Interviewer: The starting design is a 90-residue minibinder, and its target is an NTF2 domain-containing protein from Acytosteliaceae.

Target: MFNITSTTSTNGKDKDKEEANFKKQMDNVYLTSQTAEAFVKDNYYNFLDNDRSKLLRLYKENSMVLWNGTELRGLEKIEGLYRELPPTVHKVECYDAQYILGTNQQVTSMMITVSGKVTLAGQVTHQFQQTLVLTKDPVNQNFYLGNDCMRLTSTCT

Starting design: MSDDEILLALFEEFKEKVFKYWKELTNIQRRLILQLFKIMAQEEPSKNLEIAKYFKKYLKEKGIKLPKKVQSILDDYIKQAEEFEKKLSQ

This is the structural model for those sequences.
Amino acid sequence: MFNITSTTSTNGKDKDKEEANFKKQMDNVYLTSQTAEAFVKDNYYNFLDNDRSKLLRLYKENSMVLWNGTELRGLEKIEGLYRELPPTVHKVECYDAQYILGTNQQVTSMMITVSGKVTLAGQVTHQFQQTLVLTKDPVNQNFYLGNDCMRLTSTCT
Amino acid sequence: MSDDEILLALFEEFKEKVFKYWKELTNIQRRLILQLFKIMAQEEPSKNLEIAKYFKKYLKEKGIKLPKKVQSILDDYIKQAEEFEKKLSQ
């Protein structure tokens, strides 16, 4: 928690501590945002739109996808989805990211929410919302795409 | 109107002006600004001037440039808050 103490004293050490606490809170947001931006722009949607074989490398057998209401578990089903999905062009308008903590307050995942527009087969443009959960593999400590939930929001009624 | 009520009004006006140009901000800029607003809202209104100055210095140190209109809004807020604090010391 960032805490800027009372202004009853304005000596240099108090202000240095206040500014350092401010920078720490800002750095936390800045680093998280940079990580999420790189994944969203350089990895996920770039691969989905341009090279789906690279997209599949982000998943593991225990991954689960919920694609516009259809649940797909495991690599065979997820590969089948992307083989049948028409070509896509995504325009990401907003994203947010948040670390998810486990029972020991250690990071277990990063949740990324994305909204924007997707054009299917070069013809139909939909608004979409997507949640991407990057899960930390407990064996190698690397992140993989554990959950992926996409909804075409323009079709919700 | 109390000093805190005036400082809160300045803060609310600052937020409203920034949101008017929200579309011109990058996603990273938006998240940093939202964190700034959160910190300002959590602290005493009398701290908001110092917090805004820390933010301006932070942006400079990181090489983060805001769109001109948003930068002007930040600079104007700081100037308005400085003028009010100056009146309180007289």

How does the binder sit?

Designer: Every structure and outcome here is computed, not measured. The binder's second and third helices lie along a target helix. Binder Leu32, Leu36, Ile39, Ile51 and Phe55 cover a hydrophobic stripe formed by target Phe22, Met26 and Tyr30, with salt bridges alongside. Binder Asn27 and Arg31 reach a target strand at Tyr95 and Asp96.

Interviewer: The first trial mutates the binder with E43G+Y54D. What happens?

Designer: Binder Glu43, in a loop, has no steady target contact, while Tyr54, in helix 3, rests against target Glu18, Glu19 and Phe22. The pair comes out level in the prediction. Asp54 still touches target Phe22 but sits near the like charge of Glu19, so the site appears tolerant.

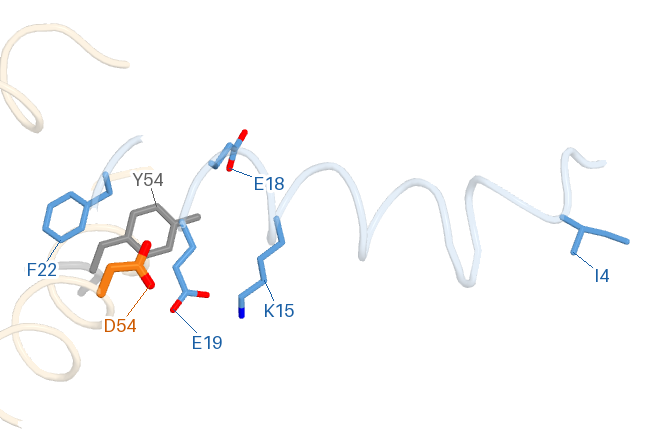
Y54D near target Lys15, Glu18, Glu19 and Phe22, with the old side chain gray, the new one orange and target residues blue. In every panel, a dashed line is a polar contact in that particular model; the text goes by what most predictions agree on, which may be fewer bonds.

Interviewer: And E50I+Y54A?

Designer: Along with that tyrosine, this replaces binder Glu50 in helix 3, which pairs with target Lys15 and lies near Glu18. The prediction is about even with the parent sequence. Ile50 makes no lasting contact, and Ala54 touches only target Phe22. Losing an attraction and a repulsion together may balance out.

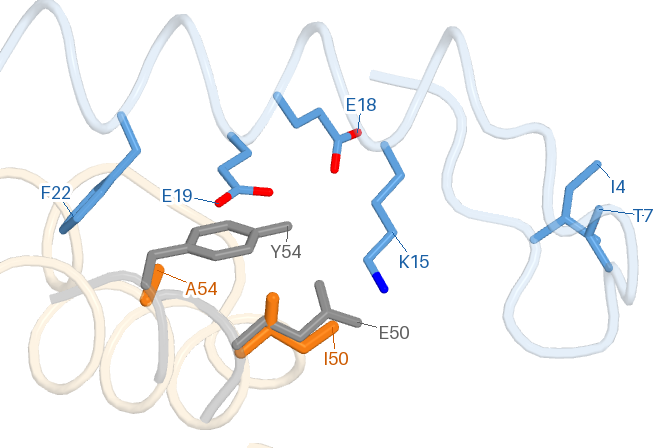
E50I+Y54A near target Lys15, Glu18, Glu19 and Phe22.

Interviewer: What about I28A+L32I, in helix 2?

Designer: Binder Ile28 lies against target Tyr30, Ser33, Gln34 and Glu37, and binder Leu32 against target Met26 and Tyr30. This comes out behind in the prediction. Ile32 keeps its partners, but Ala28 reaches only target Tyr30. Lost packing at 28 is a plausible cause, though neither mutation is tested alone.

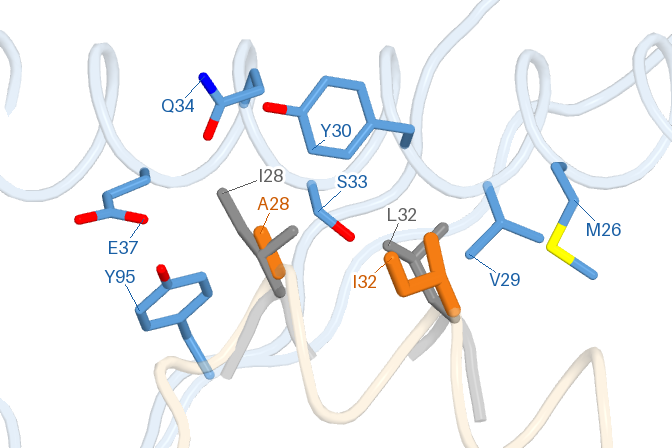
I28A+L32I with target Met26, Tyr30, Ser33, Gln34 and Glu37.

Interviewer: How does Q35N+K47E fare?

Designer: Binder Gln35, in helix 2, hydrogen-bonds to target Gln25 and touches Met26 and Val29. Binder Lys47, in helix 3, forms a salt bridge with target Glu18. The predicted result is a tie. Asn35 keeps the packing without the hydrogen bond, and Glu47 faces a like charge, suggesting that neither polar link is essential.

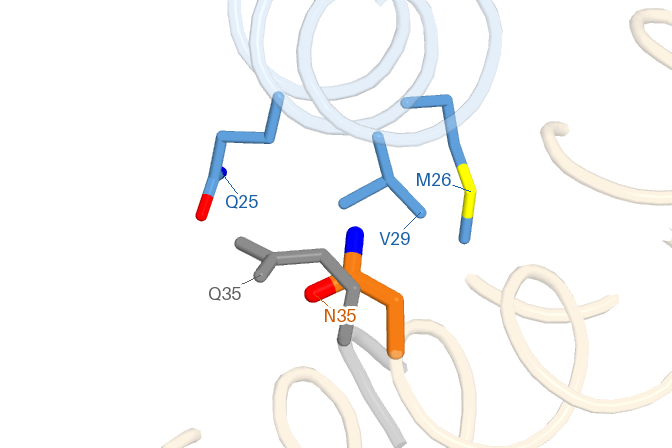
Q35N beside target Gln25, Met26 and Val29.

Interviewer: And E43L+Y54D?

Designer: These replace the binder's loop glutamate, which has no steady partner, and its tyrosine over target Glu18, Glu19 and Phe22. They come out level in the prediction. Leu43 finds no partner either, and Asp54 again touches target Phe22. Glycine and leucine seem interchangeable at 43.

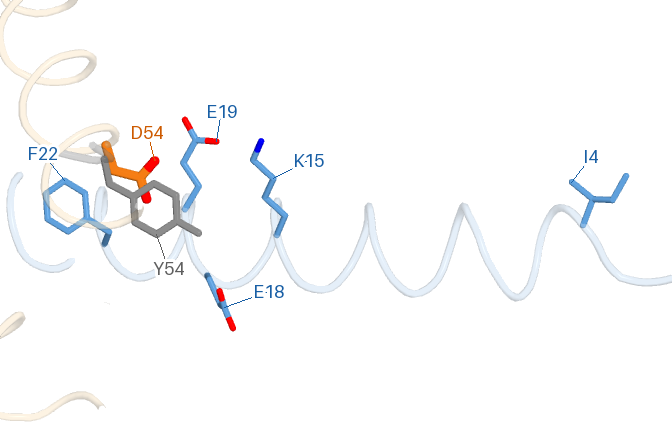
Y54D with target Lys15, Glu18, Glu19 and Phe22.

Interviewer: What does S72K do?

Designer: Binder Ser72 is in helix 4, without steady target contact. The prediction stays about the same. Lys72 makes no contact either, so its charge is probably too distant to matter.

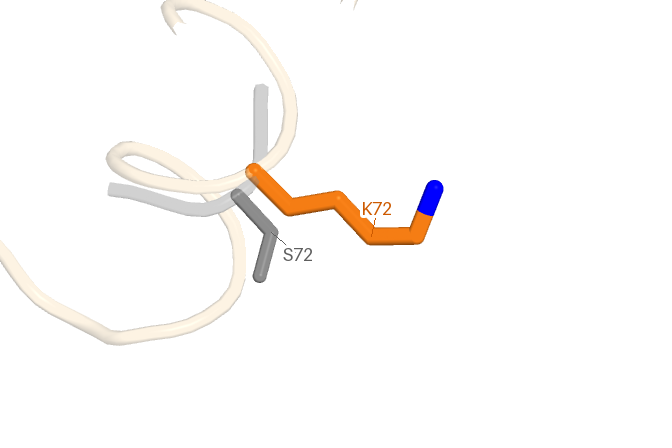
S72K, with no target residue close enough to draw.

Interviewer: What about I28M?

Designer: This replaces the binder isoleucine against target Tyr30, Ser33, Gln34 and Glu37. It comes out ahead in the prediction and becomes the parent sequence. Met28 keeps those partners except Glu37, while binder Arg31 gains packing against target Val29 and hydrogen bonds to its backbone and to Thr32. Flexible, unbranched methionine may let its neighbor settle differently.

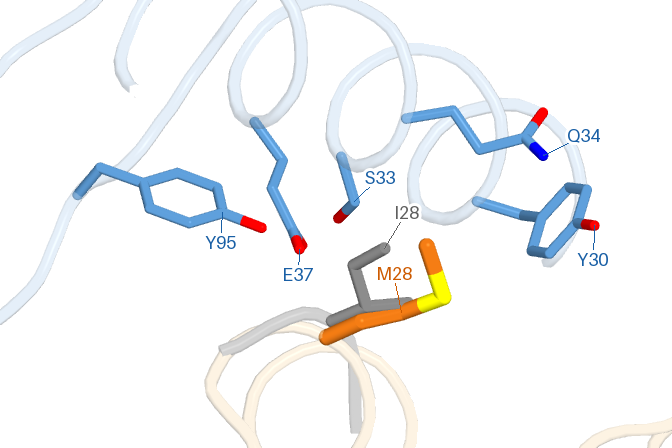
I28M among target Tyr30, Ser33, Gln34, Glu37 and Tyr95.

Interviewer: From there, how does L32Y+K47H do?

Designer: Binder Leu32 now touches target Met26, Val29 and Tyr30, and binder Lys47 pairs with target Glu18. The prediction puts this far behind. Tyr32 loses target Met26, His47 only grazes Glu18, and binder Met28 loses target Tyr30 and Gln34. Since position 47 tolerated a charge reversal earlier, I suspect that tyrosine is too bulky, though it isn't isolated.

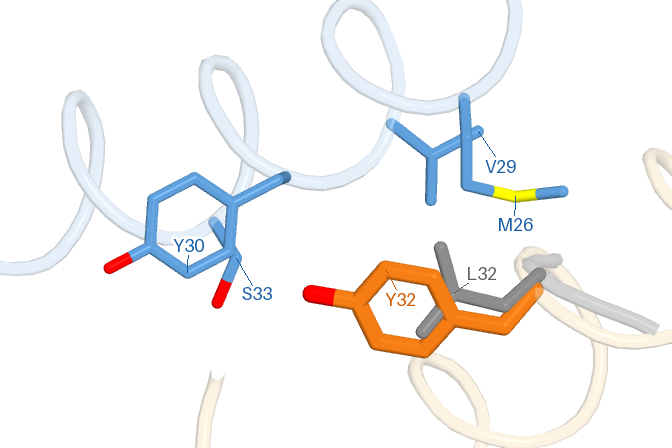
L32Y, with the old binder laid onto the new pose, near target Met26, Val29, Tyr30 and Ser33.

Interviewer: And L32Y+Y54I?

Designer: That changes the same leucine, plus the binder tyrosine against target Glu18, Glu19 and Phe22. It comes out far behind in the prediction. The binder's placement is too uncertain to read contacts. Both large setbacks share L32Y, and position 54 has accepted other residues, which points toward position 32 without proving it.

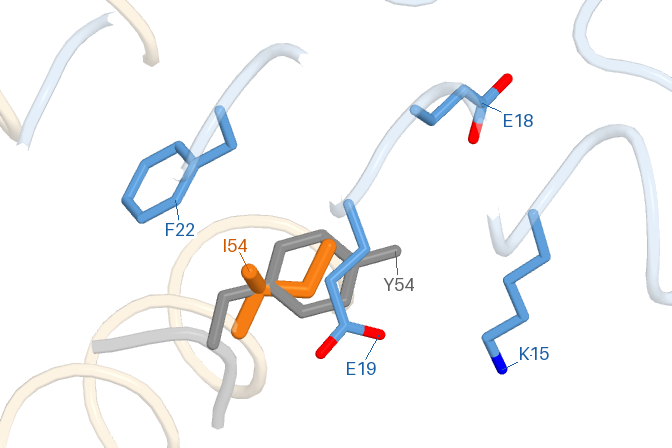
Y54I with target Lys15, Glu18, Glu19 and Phe22.

Interviewer: What happens with E50N?

Designer: Binder Glu50 attracts target Lys15 while lying close to Glu18. The mutation draws level with the parent sequence in the prediction. Asn50 only brushes both. Binder Lys47 loses its salt bridge to target Glu18, and binder Tyr54 gains a hydrogen bond there, so these polar contacts seem exchangeable.

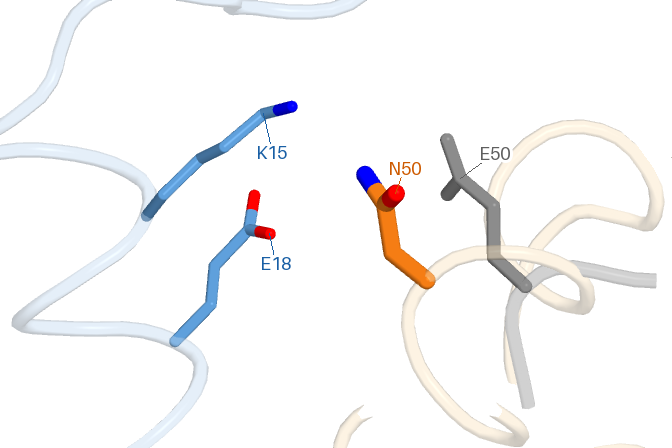
E50N beside target Lys15 and Glu18.

Interviewer: How about M28W?

Designer: Binder Met28 nestles against target Tyr30, Ser33 and Gln34. Tryptophan comes out far behind in the prediction. It keeps target Tyr30 and hydrogen-bonds to Glu37, but loses Ser33 and Gln34, while binder Arg31 loses target Val29 and Thr32. The rigid ring probably fits poorly where an aliphatic chain sits well.

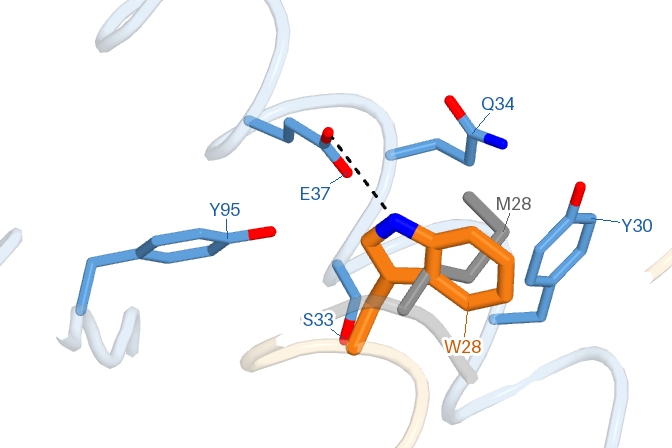
M28W among target Tyr30, Ser33, Gln34, Glu37 and Tyr95.

Interviewer: And Y54R?

Designer: Binder Tyr54 covers target Glu18, Glu19 and Phe22. Arginine leaves the prediction essentially unchanged. It keeps those contacts and adds a salt bridge to Glu18, while binder Leu36 loses target Phe22. A charge pair open to water may add little.

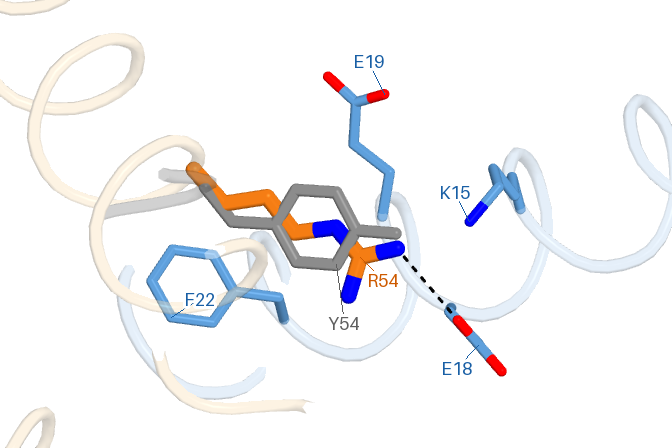
Y54R near target Lys15, Glu18, Glu19 and Phe22.

Interviewer: What about Y54M+E61R?

Designer: Besides that tyrosine, this replaces binder Glu61 in helix 3, which pairs with target Lys23 and sits near Glu19. The prediction shows another tie. Met54 touches target Glu19 and Phe22, and Arg61 leans on target Lys23 without a salt bridge. Again, removing both attraction and repulsion may even out.

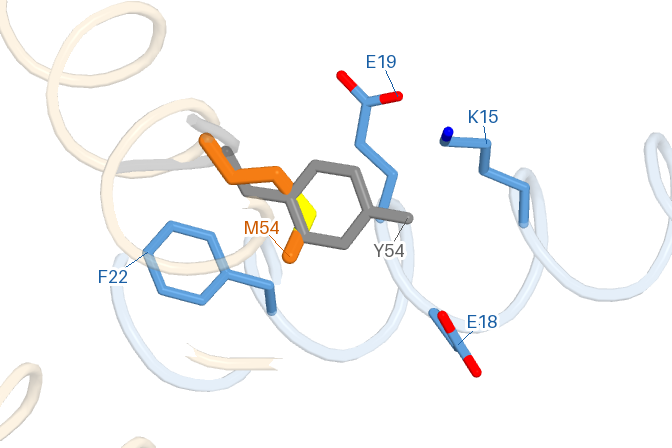
Y54M near target Lys15, Glu18, Glu19 and Phe22.

Interviewer: How does M28I+R31D fare?

Designer: Binder Met28 touches target Tyr30, Ser33 and Gln34. Binder Arg31, in helix 2, hydrogen-bonds to target Thr32, Ser33 and the backbones of Val29 and Ala97, and pairs with Asp96. The combination comes out ahead in the prediction and is the new parent sequence. Ile28 regains target Glu37, Asp31 touches and hydrogen-bonds to target Ser33 alone, and binder Gln35 regains its bond to target Gln25.

This sequence differs from the start only by R31D, so aspartate is favored over arginine alongside Ile28. The contacts don't explain why, though a short side chain may be easier to accommodate.

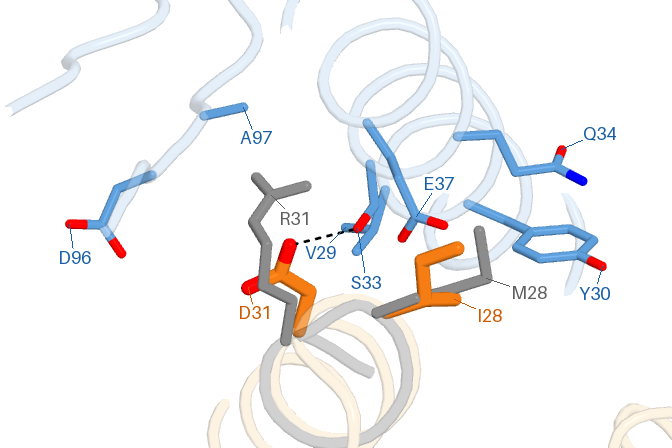
M28I+R31D with target Val29, Tyr30, Ser33, Gln34, Glu37 and Asp96.

Interviewer: And N27Q+Y58F?

Designer: Binder Asn27, in helix 2, rests on target Tyr95 and hydrogen-bonds to its backbone. Binder Tyr58, in helix 3, lies against target Lys23, Met26 and Asp27, hydrogen-bonding to the last. In the prediction the pair comes out ahead, and both mutations carry forward. Gln27 keeps the same contacts. Phe58 gives up the hydrogen bonds but adds target Tyr30, and binder Leu32 regains target Val29. Without its hydroxyl, the ring may suit the hydrophobic stripe better, but either mutation could be responsible.

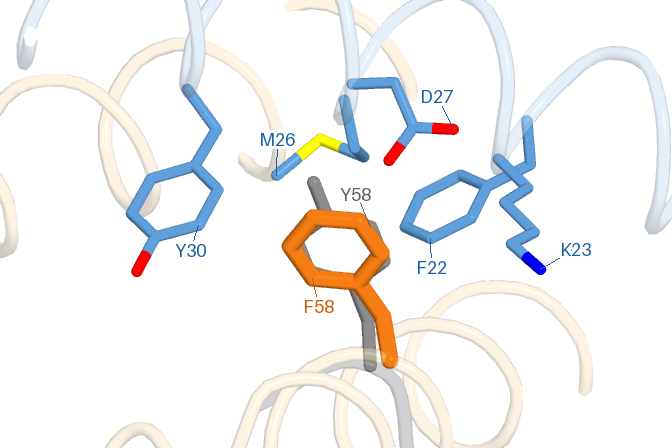
Y58F with target Phe22, Lys23, Met26, Asp27 and Tyr30.

Interviewer: What does K57E do?

Designer: Binder Lys57, in helix 3, touches target Glu19 and forms a salt bridge with it. The reversal comes out level in the prediction, so the parent sequence stays. Glu57 sits near the like charge of target Glu19 but pairs with Lys23, which may compensate.

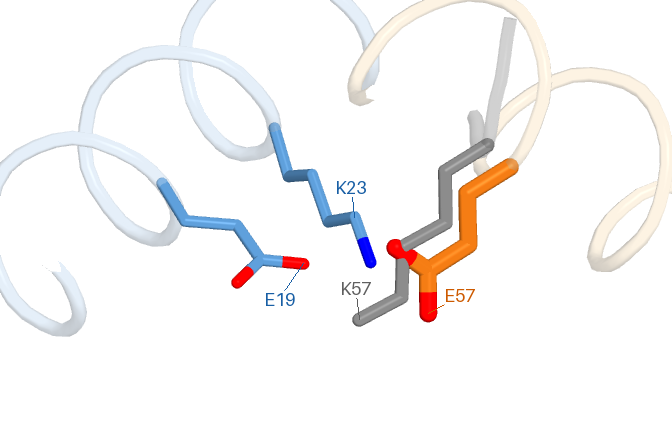
K57E beside target Glu19 and Lys23.

Interviewer: Which design is best overall?

Designer: The one carrying N27Q+R31D+Y58F. It comes out far ahead of the start in the prediction, with a confidently modelled interface.

Final design: MSDDEILLALFEEFKEKVFKYWKELTQIQRDLILQLFKIMAQEEPSKNLEIAKYFKKFLKEKGIKLPKKVQSILDDYIKQAEEFEKKLSQ

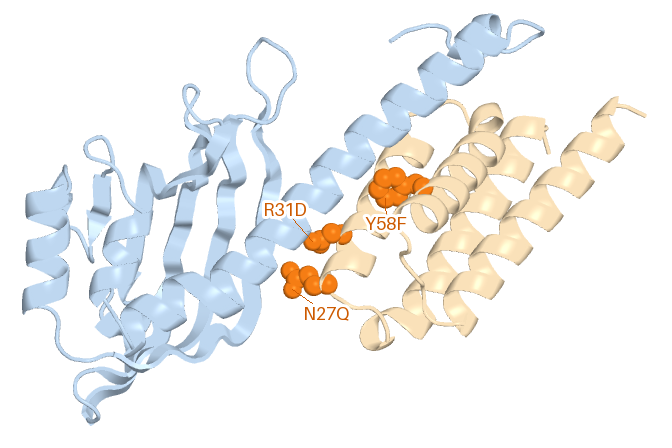
The final complex, with the target pale blue, the binder pale orange and the side chains changed by N27Q+R31D+Y58F as orange spheres.

Interviewer: So what does this target want from a binder?

Designer: The predictions favor well-fitted hydrophobic cover over target Phe22, Met26, Val29 and Tyr30. Binder Leu32 and Phe58 supply it, along with Leu36, Ile39, Ile51, Phe55 and Ile64, which the trials leave untested. Binder position 28 suits a medium aliphatic side chain, isoleucine or methionine. Beside Ile28, aspartate is favored at 31, facing target Ser33. Binder Gln27, against target Tyr95, is favored jointly with Phe58.

Binder position 54 accepts varied side chains, and changes to the charges at 47, 50, 57 and 61 can be absorbed without predicted gain or loss. Above all, the predictions argue against bulky aromatics in the binder near target Tyr30 and Ser33: tryptophan at 28 and probably tyrosine at 32. They also disfavor alanine at 28 combined with isoleucine at 32.